Student: The target is a helix-turn-helix domain-containing protein: MARALPDRYLTPTDLADLLGVPLETIYQWRRKDTGPRGFRVGRHLRFDPEDVRVWVASLMYKEAA

The starting minibinder is: SVSEVVDEAEAKYPLGKSKKSIELLIALLADIVLDEIEKNGLELTEKEAIKFANKAVKNFGKSMGYSKDLTDALQKGVAVLIKEHFKKLAQ

The two are predicted to dock like this:
Amino acid sequence: MARALPDRYLTPTDLADLLGVPLETIYQWRRKDTGPRGFRVGRHLRFDPEDVRVWVASLMYKEAA
Amino acid sequence: SVSEVVDEAEAKYPLGKSKKSIELLIALLADIVLDEIEKNGLELTEKEAIKFANKAVKNFGKSMGYSKDLTDALQKGVAVLIKEHFKKLAQ
């Protein structure tokens, strides 16, 4: 993973801060089943830095046909 | 420097994000671009790599709904890191 992120799972707040979006945007992605892949540890939402990197890359290299 | 790019952009327009957040995002985007160039065996000049990066960052900014000013700052910051990469290769 880019060393810009911690060597741990990211919280929704961590991801919102990284991407410069409101926290509500992260939860909207969950409801719409979009955005980076996430998972739960108990009732807490978490994101693997590698899944975030993969998702960012997908947006960088995808073009509308 | 990346820090100077962010400061200069913020002086023109409020970017609406923390300086730390923007710098981290620049580092992440640059790493992804350089990895893509290396992984695909692309033999690009510095200028070609910056052009490639500018397109990728523009796509990302559009997908995220970032302002033009924020997208421009990200492109400039990534370009700085790409230039530094090519400088190290020349050593």
């Amino acid at each position: 993973m880019a060393r810009a992120l911690p060597d741990r799972y990211l919280t929704p707040t961590d991801l919102a801060d990284l991407l410069g979006v409101p926290l509500e945007t992260i939860y909207q992605w969950r409801r719409k089943d979009t955005g980076p892949r996430g998972f739960r540890v108990g009732r807490h939402l978490r994101f693997d830095p590698e899944d975030v990197r993969v998702w960012v890359a997908s947006l960088m290299y995808k073009e509308a046909a | 420097s990346v820090s100077e790019v962010v400061d200069e952009a913020e002086a023109k327009y409020p970017l609406g994000k923390s300086k730390k957040s923007i710098e981290l995002l620049i580092a992440l985007l640059a790493d992804i671009v350089l990895d893509e160039i290396e992984k695909n065996g692309l033999e690009l000049t510095e200028k070609e790599a910056i052009k490639f990066a500018n397109k990728a960052v523009k796509n990302f900014g559009k997908s995220m709904g970032y302002s033009k000013d924020l997208t421009d700052a990200l492109q400039k910051g990534v370009a700085v890191l790409i230039k530094e990469h090519f400088k190290k290769l020349a050593q």

Where do they meet?

Tutor: Binder helices 2 and 3 cover a hydrophobic target patch including Leu19, Trp29, Val56, Leu59, Met60 and Tyr61, beside charged Arg53. All structures and outcomes here are computed predictions, not measurements.

Student: Does the binder lose affinity with lysine in place of Asn59 and isoleucine in place of Met64?

Tutor: On helix 3, Asn59 hydrogen-bonds to target Met60's backbone, and Met64 touches target Leu19, Trp29 and Trp55. Predicted affinity is preserved, and the start remains the incumbent, our best so far. That bond and the Trp55 contact disappear, so both seem dispensable.

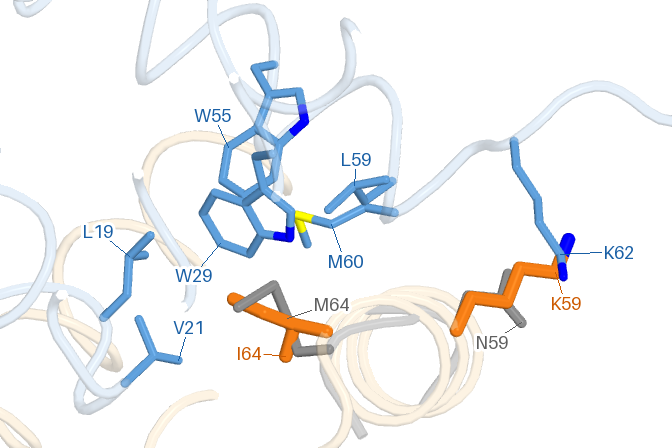
Changes to Lys59 and Ile64 (old gray, new orange) near target Trp29 and Met60 (blue). Throughout, dashed lines are the polar contacts of just the one model drawn; the text goes by what most predictions agree on, which may be fewer bonds.

Student: What do phenylalanine in place of Leu24 and serine in place of Asp31 do?

Tutor: On helix 2, Leu24 grazes target Ala4 and Leu18; Asp31 salt-bridges target Arg53. Modelled affinity stays level. Phenylalanine packs against target Ala4, Leu5 and Leu18, perhaps offsetting the lost charge, while serine hydrogen-bonds to Arg53. Ties leave the incumbent in place.

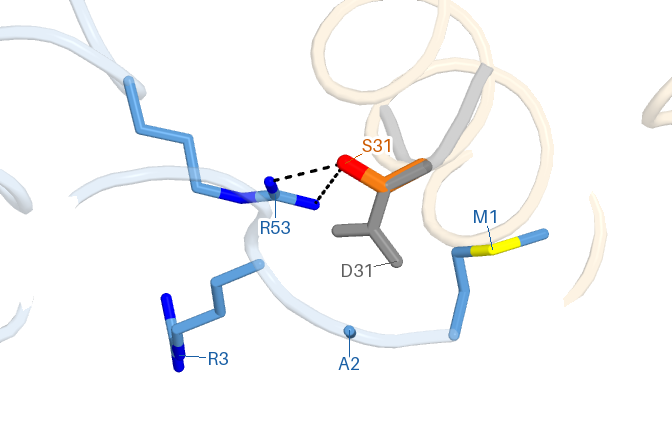
The change to Ser31, near target Arg53.

Student: Describe the effect of glycine in place of Ala27, tyrosine in place of Phe52 and leucine in place of Lys55.

Tutor: Ala27 brushes target Ala4, Phe52 rests on target Tyr61, and Lys55 has no steady partner. Predicted affinity holds, plausibly because tyrosine keeps the aromatic contact and the others remain peripheral.

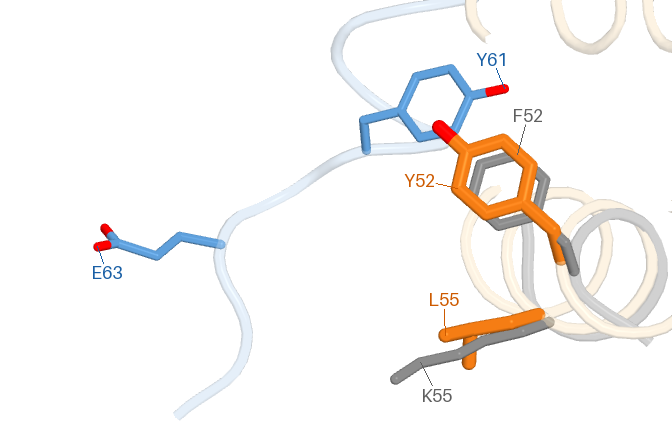
Changes to Tyr52 and Leu55, with target Tyr61.

Student: Is affinity lost with histidine in place of Leu29, leucine in place of Asp31 and threonine in place of Tyr66?

Tutor: The originals meet target Met60, Arg53 and Leu19's backbone, respectively. Yes, predicted affinity is lost. Histidine still touches Met60, but the backbone hydrogen bond goes, as do both Arg53 salt bridges, including binder Asp35's. Those polar losses may be responsible.

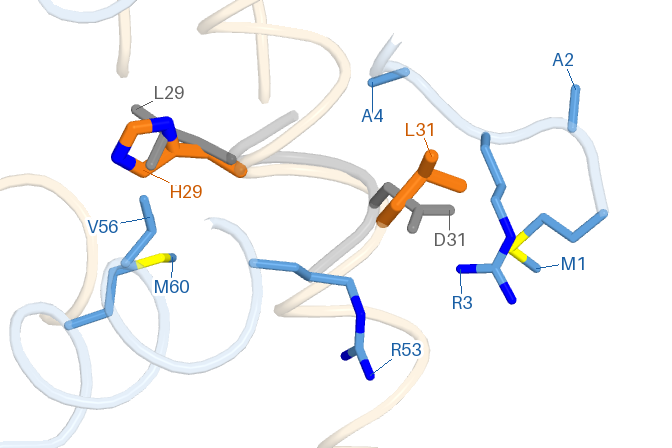
Changes to His29 and Leu31, near target Arg53 and Met60.

Student: What do methionine in place of Lys17 and arginine in place of Lys88 do?

Tutor: Loop residue Lys17 hydrogen-bonds to target Gly20's backbone; Lys88, on helix 4, has no steady contact. This step raises predicted affinity and becomes the incumbent. Methionine lies against target Leu19 and Gly20 while arginine stays unengaged, suggesting a hydrophobic gain, though neither change is tested alone.

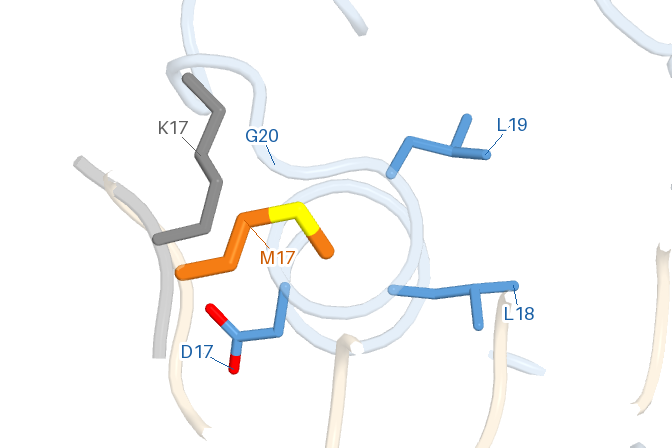
The change to Met17, near target Leu19 and Gly20.

Student: Describe the effect of valine in place of Asp31 and asparagine in place of Asp35.

Tutor: Both aspartates pair with target Arg53. Predicted affinity holds steady. The bridges vanish, but valine reaches target Met1 and binder Leu28 meets target Ala4, possibly compensating.

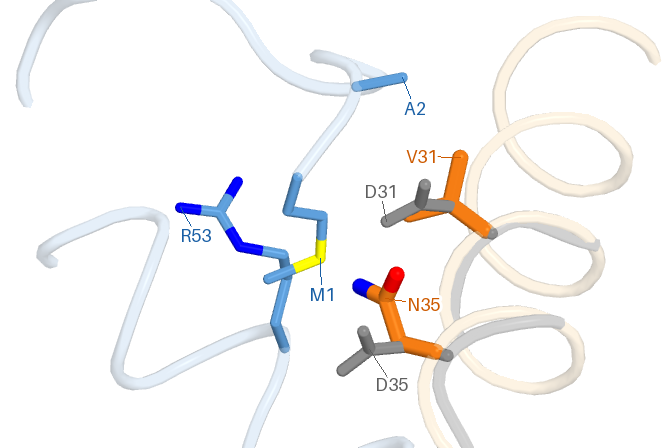
Changes to Val31 and Asn35, near target Met1 and Arg53.

Student: Does affinity drop with leucine in place of Asp31, aspartate in place of Asn59 and tyrosine in place of Phe60?

Tutor: Asp31 and Asn59 bond to target Arg53 and Met60; Phe60 sits against target Val56, Leu59 and Met60. Yes, it is predicted to drop. Leucine meets target Ala2, aspartate makes little contact, and tyrosine keeps the ring's partners. Lost polar bonds or a hydroxyl in greasy surroundings could explain it.

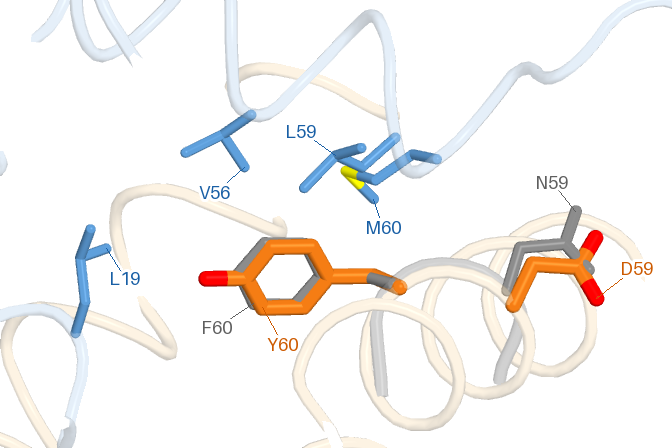
Changes to Asp59 and Tyr60, near target Leu59 and Met60.

Student: What do arginine in place of Met17 and alanine in place of Phe60 do?

Tutor: Met17 covers target Leu19 and Gly20, and Phe60 that same hydrophobic trio. Predicted affinity falls sharply. Arginine bonds to Gly20's backbone but leaves Leu19, and alanine scarcely reaches the target. Thinning two hydrophobic contacts together is the likely cost.

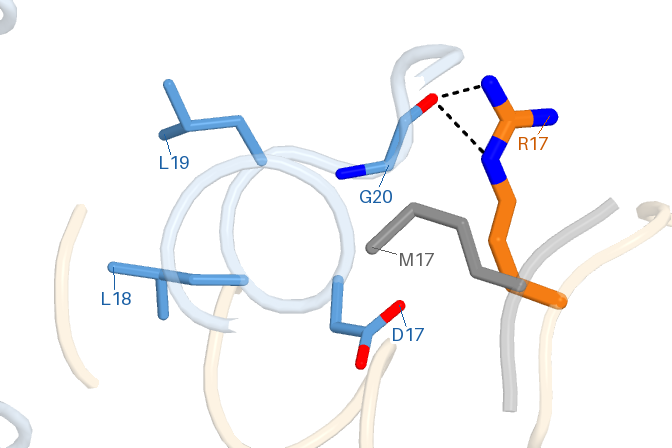
The change to Arg17, near target Leu19 and Gly20.

Student: Describe the effect of methionine in place of Leu29 and lysine in place of Ser63.

Tutor: Leu29 touches target Met60, and Ser63 target Leu59. Computed affinity is about the same. Both contacts persist, and lysine's added hydrogen bond to target Lys62's backbone brings no evident benefit.

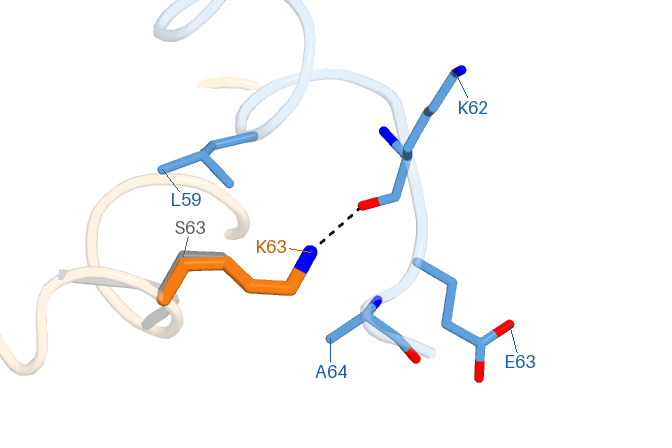
The change to Lys63, near target Leu59 and Lys62.

Student: Is affinity lost with serine in place of Met17 and tyrosine in place of Asn59?

Tutor: Met17 rests on target Leu19 and Gly20, while Asn59 bonds to target Met60. Yes, modelled affinity declines. Serine only grazes Gly20 and tyrosine shifts to target Glu63, so either abandoned contact could matter.

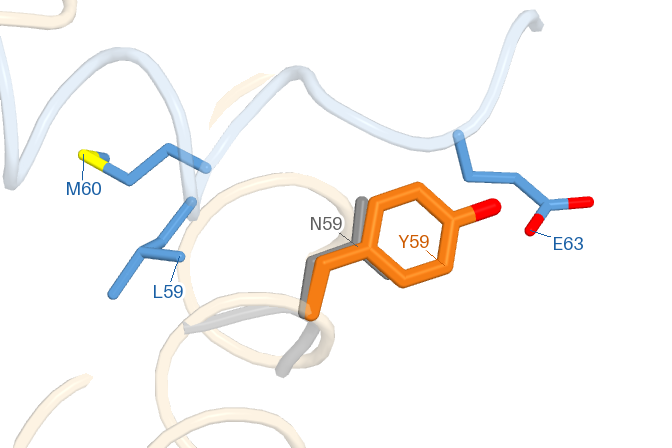
The change to Tyr59, near target Met60 and Glu63.

Student: What do asparagine in place of Glu36 and arginine in place of Phe52 do?

Tutor: Both originals lean on target Tyr61. The pair raises predicted affinity and joins the incumbent. Asparagine keeps that contact, arginine mostly relinquishes it, and binder Ile32 loses it. These contacts don't explain the gain.

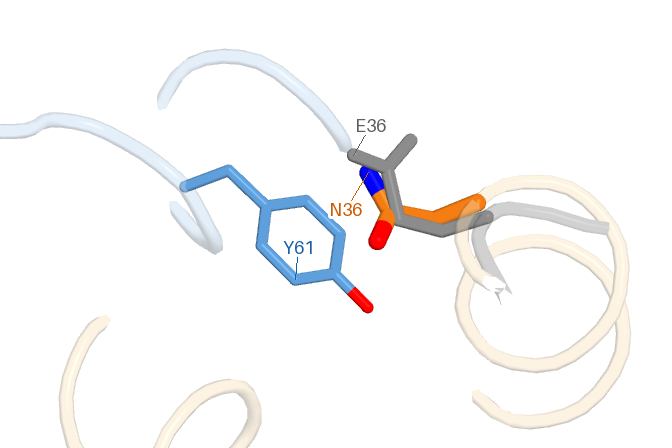
The change to Asn36, near target Tyr61.

Student: Describe the effect of glutamate in place of Asp31, valine in place of Ile50 and leucine in place of Met64.

Tutor: Asp31 pairs with target Arg53, Ile50 lacks a steady partner, and Met64 touches target Leu19, Trp29 and Trp55. Predicted affinity rises, and all three carry forward. Glutamate bridges target Arg3 and Arg53 and bonds to target Ala4's backbone, probably through its extra reach. Leucine keeps only Trp29, valine stays unengaged, and binder Leu24 and Leu25 settle against target Leu18. The contributions aren't separable.

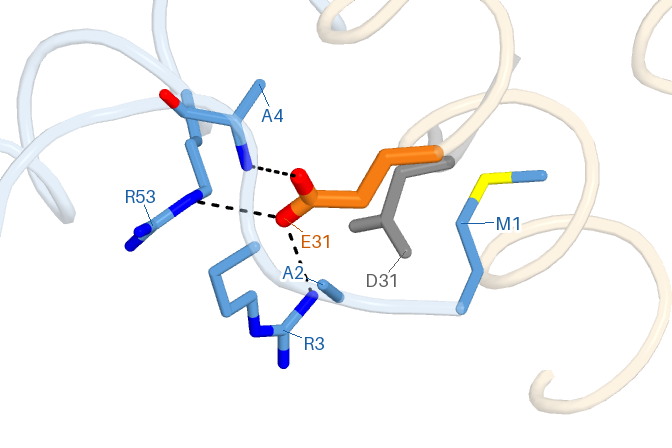
The change to Glu31, near target Arg3, Ala4 and Arg53.

Student: Does affinity suffer with valine in place of Ala56, glycine in place of Phe60 and tryptophan in place of Tyr66?

Tutor: Ala56 touches target Met60 and Tyr61, Phe60 its hydrophobic trio, and Tyr66 target Leu19's backbone. No, predicted affinity is preserved. Glycine gives up most packing, while valine and tryptophan keep their predecessors' contacts. Their added bulk, or binder Leu64 reaching target Val21 and Leu59, may compensate.

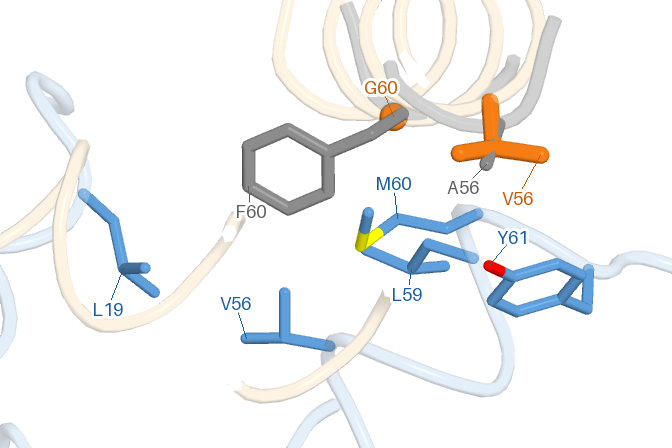
Changes to Val56 and Gly60, near target Met60 and Tyr61.

Student: What do methionine in place of Arg52 and asparagine in place of Ser63 do?

Tutor: Arg52 skims target Tyr61; Ser63 touches target Leu59 and hydrogen-bonds to target Lys62. Expected affinity hardly moves. Methionine also skims Tyr61, and asparagine bonds to Leu59's backbone instead, apparently an even trade.

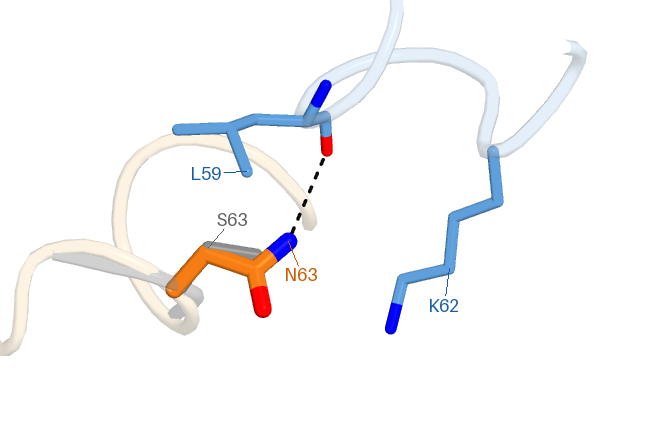
The change to Asn63, near target Leu59 and Lys62.

Student: Describe the effect of aspartate in place of Glu31, glutamate in place of Asn36 and methionine in place of Leu64.

Tutor: Glu31 holds target Arg3, Ala4 and Arg53; Asn36 meets target Tyr61, and Leu64 target Trp29. Predicted affinity falls. Glutamate keeps Tyr61 and methionine regains target Leu19 and Trp55, but aspartate holds only Arg53 and helix 2 loosens from target Leu18, probably outweighing that.

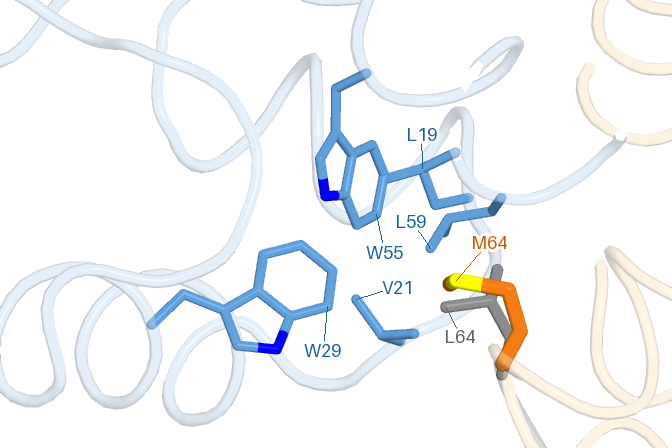
The change to Met64, near target Leu19, Trp29 and Trp55.

Student: Is affinity lost with aspartate in place of Glu31, tyrosine in place of Arg52 and methionine in place of Leu64?

Tutor: Glu31 and Leu64 start as before, with Arg52 grazing target Tyr61. Yes, computed affinity is lost. Tyrosine packs against Tyr61, yet the same contacts with target Arg3 and Leu18 disappear. This again suggests that Glu31, Leu64 or both matter.

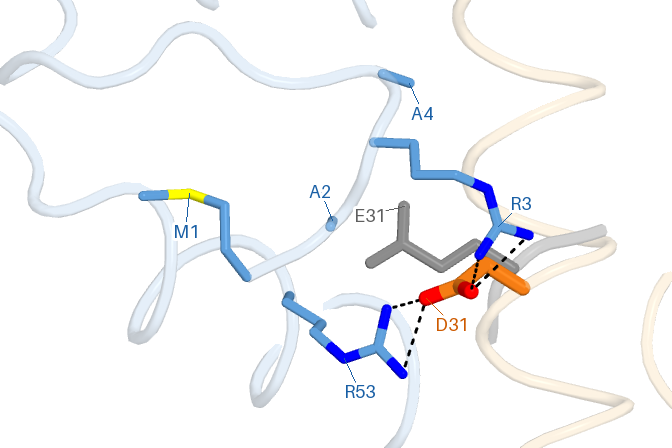
The change to Asp31, near target Arg3 and Arg53.

Student: What do glutamine in place of Ile32 and phenylalanine in place of Arg52 do?

Tutor: Ile32 spans target Arg53, Val56, Ala57 and Met60; Arg52 brushes target Tyr61. Predicted affinity stays similar. Glutamine keeps only Arg53 and Met60, and binder Glu31 loses its Arg53 bridge, perhaps balanced by phenylalanine settling onto Tyr61.

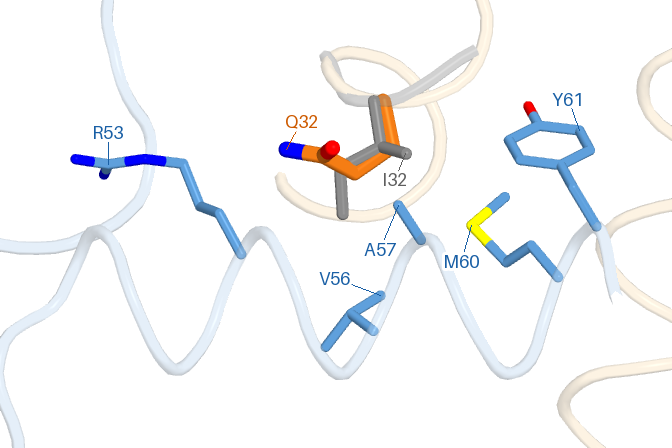
The change to Gln32, near target Arg53 and Met60.

Student: Which design is best overall?

Tutor: The incumbent carrying Met17, Glu31, Asn36, Val50, Arg52, Leu64 and Arg88, predicted to bind far better than the start: SVSEVVDEAEAKYPLGMSKKSIELLIALLAEIVLDNIEKNGLELTEKEAVKRANKAVKNFGKSLGYSKDLTDALQKGVAVLIKEHFKRLAQ

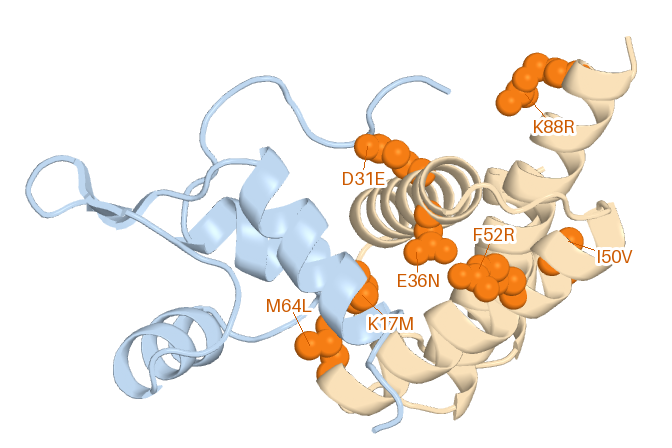
The final complex, target pale blue and binder pale orange, with changed side chains as orange spheres.

Student: What does this target want from a binder?

Tutor: The predictions favor methionine at binder position 17, against target Leu19, and glutamate at 31, long enough to reach target Arg3 and Arg53, together with leucine at 64 against target Trp29. They also favor binder Asn36 with Arg52, for unclear reasons. Nonpolar binder residues 29, 32, 56 and 60 cover the patch around target Met60, while binder Asn59 and Tyr66 supply hydrogen bonds to the target's backbone. Binder positions 52 and 63 accept varied side chains.

They disfavor combinations that put serine or arginine at 17, put leucine at 31, or shrink Phe60 without compensating packing. Every step bundles changes, so these individual preferences remain inferences.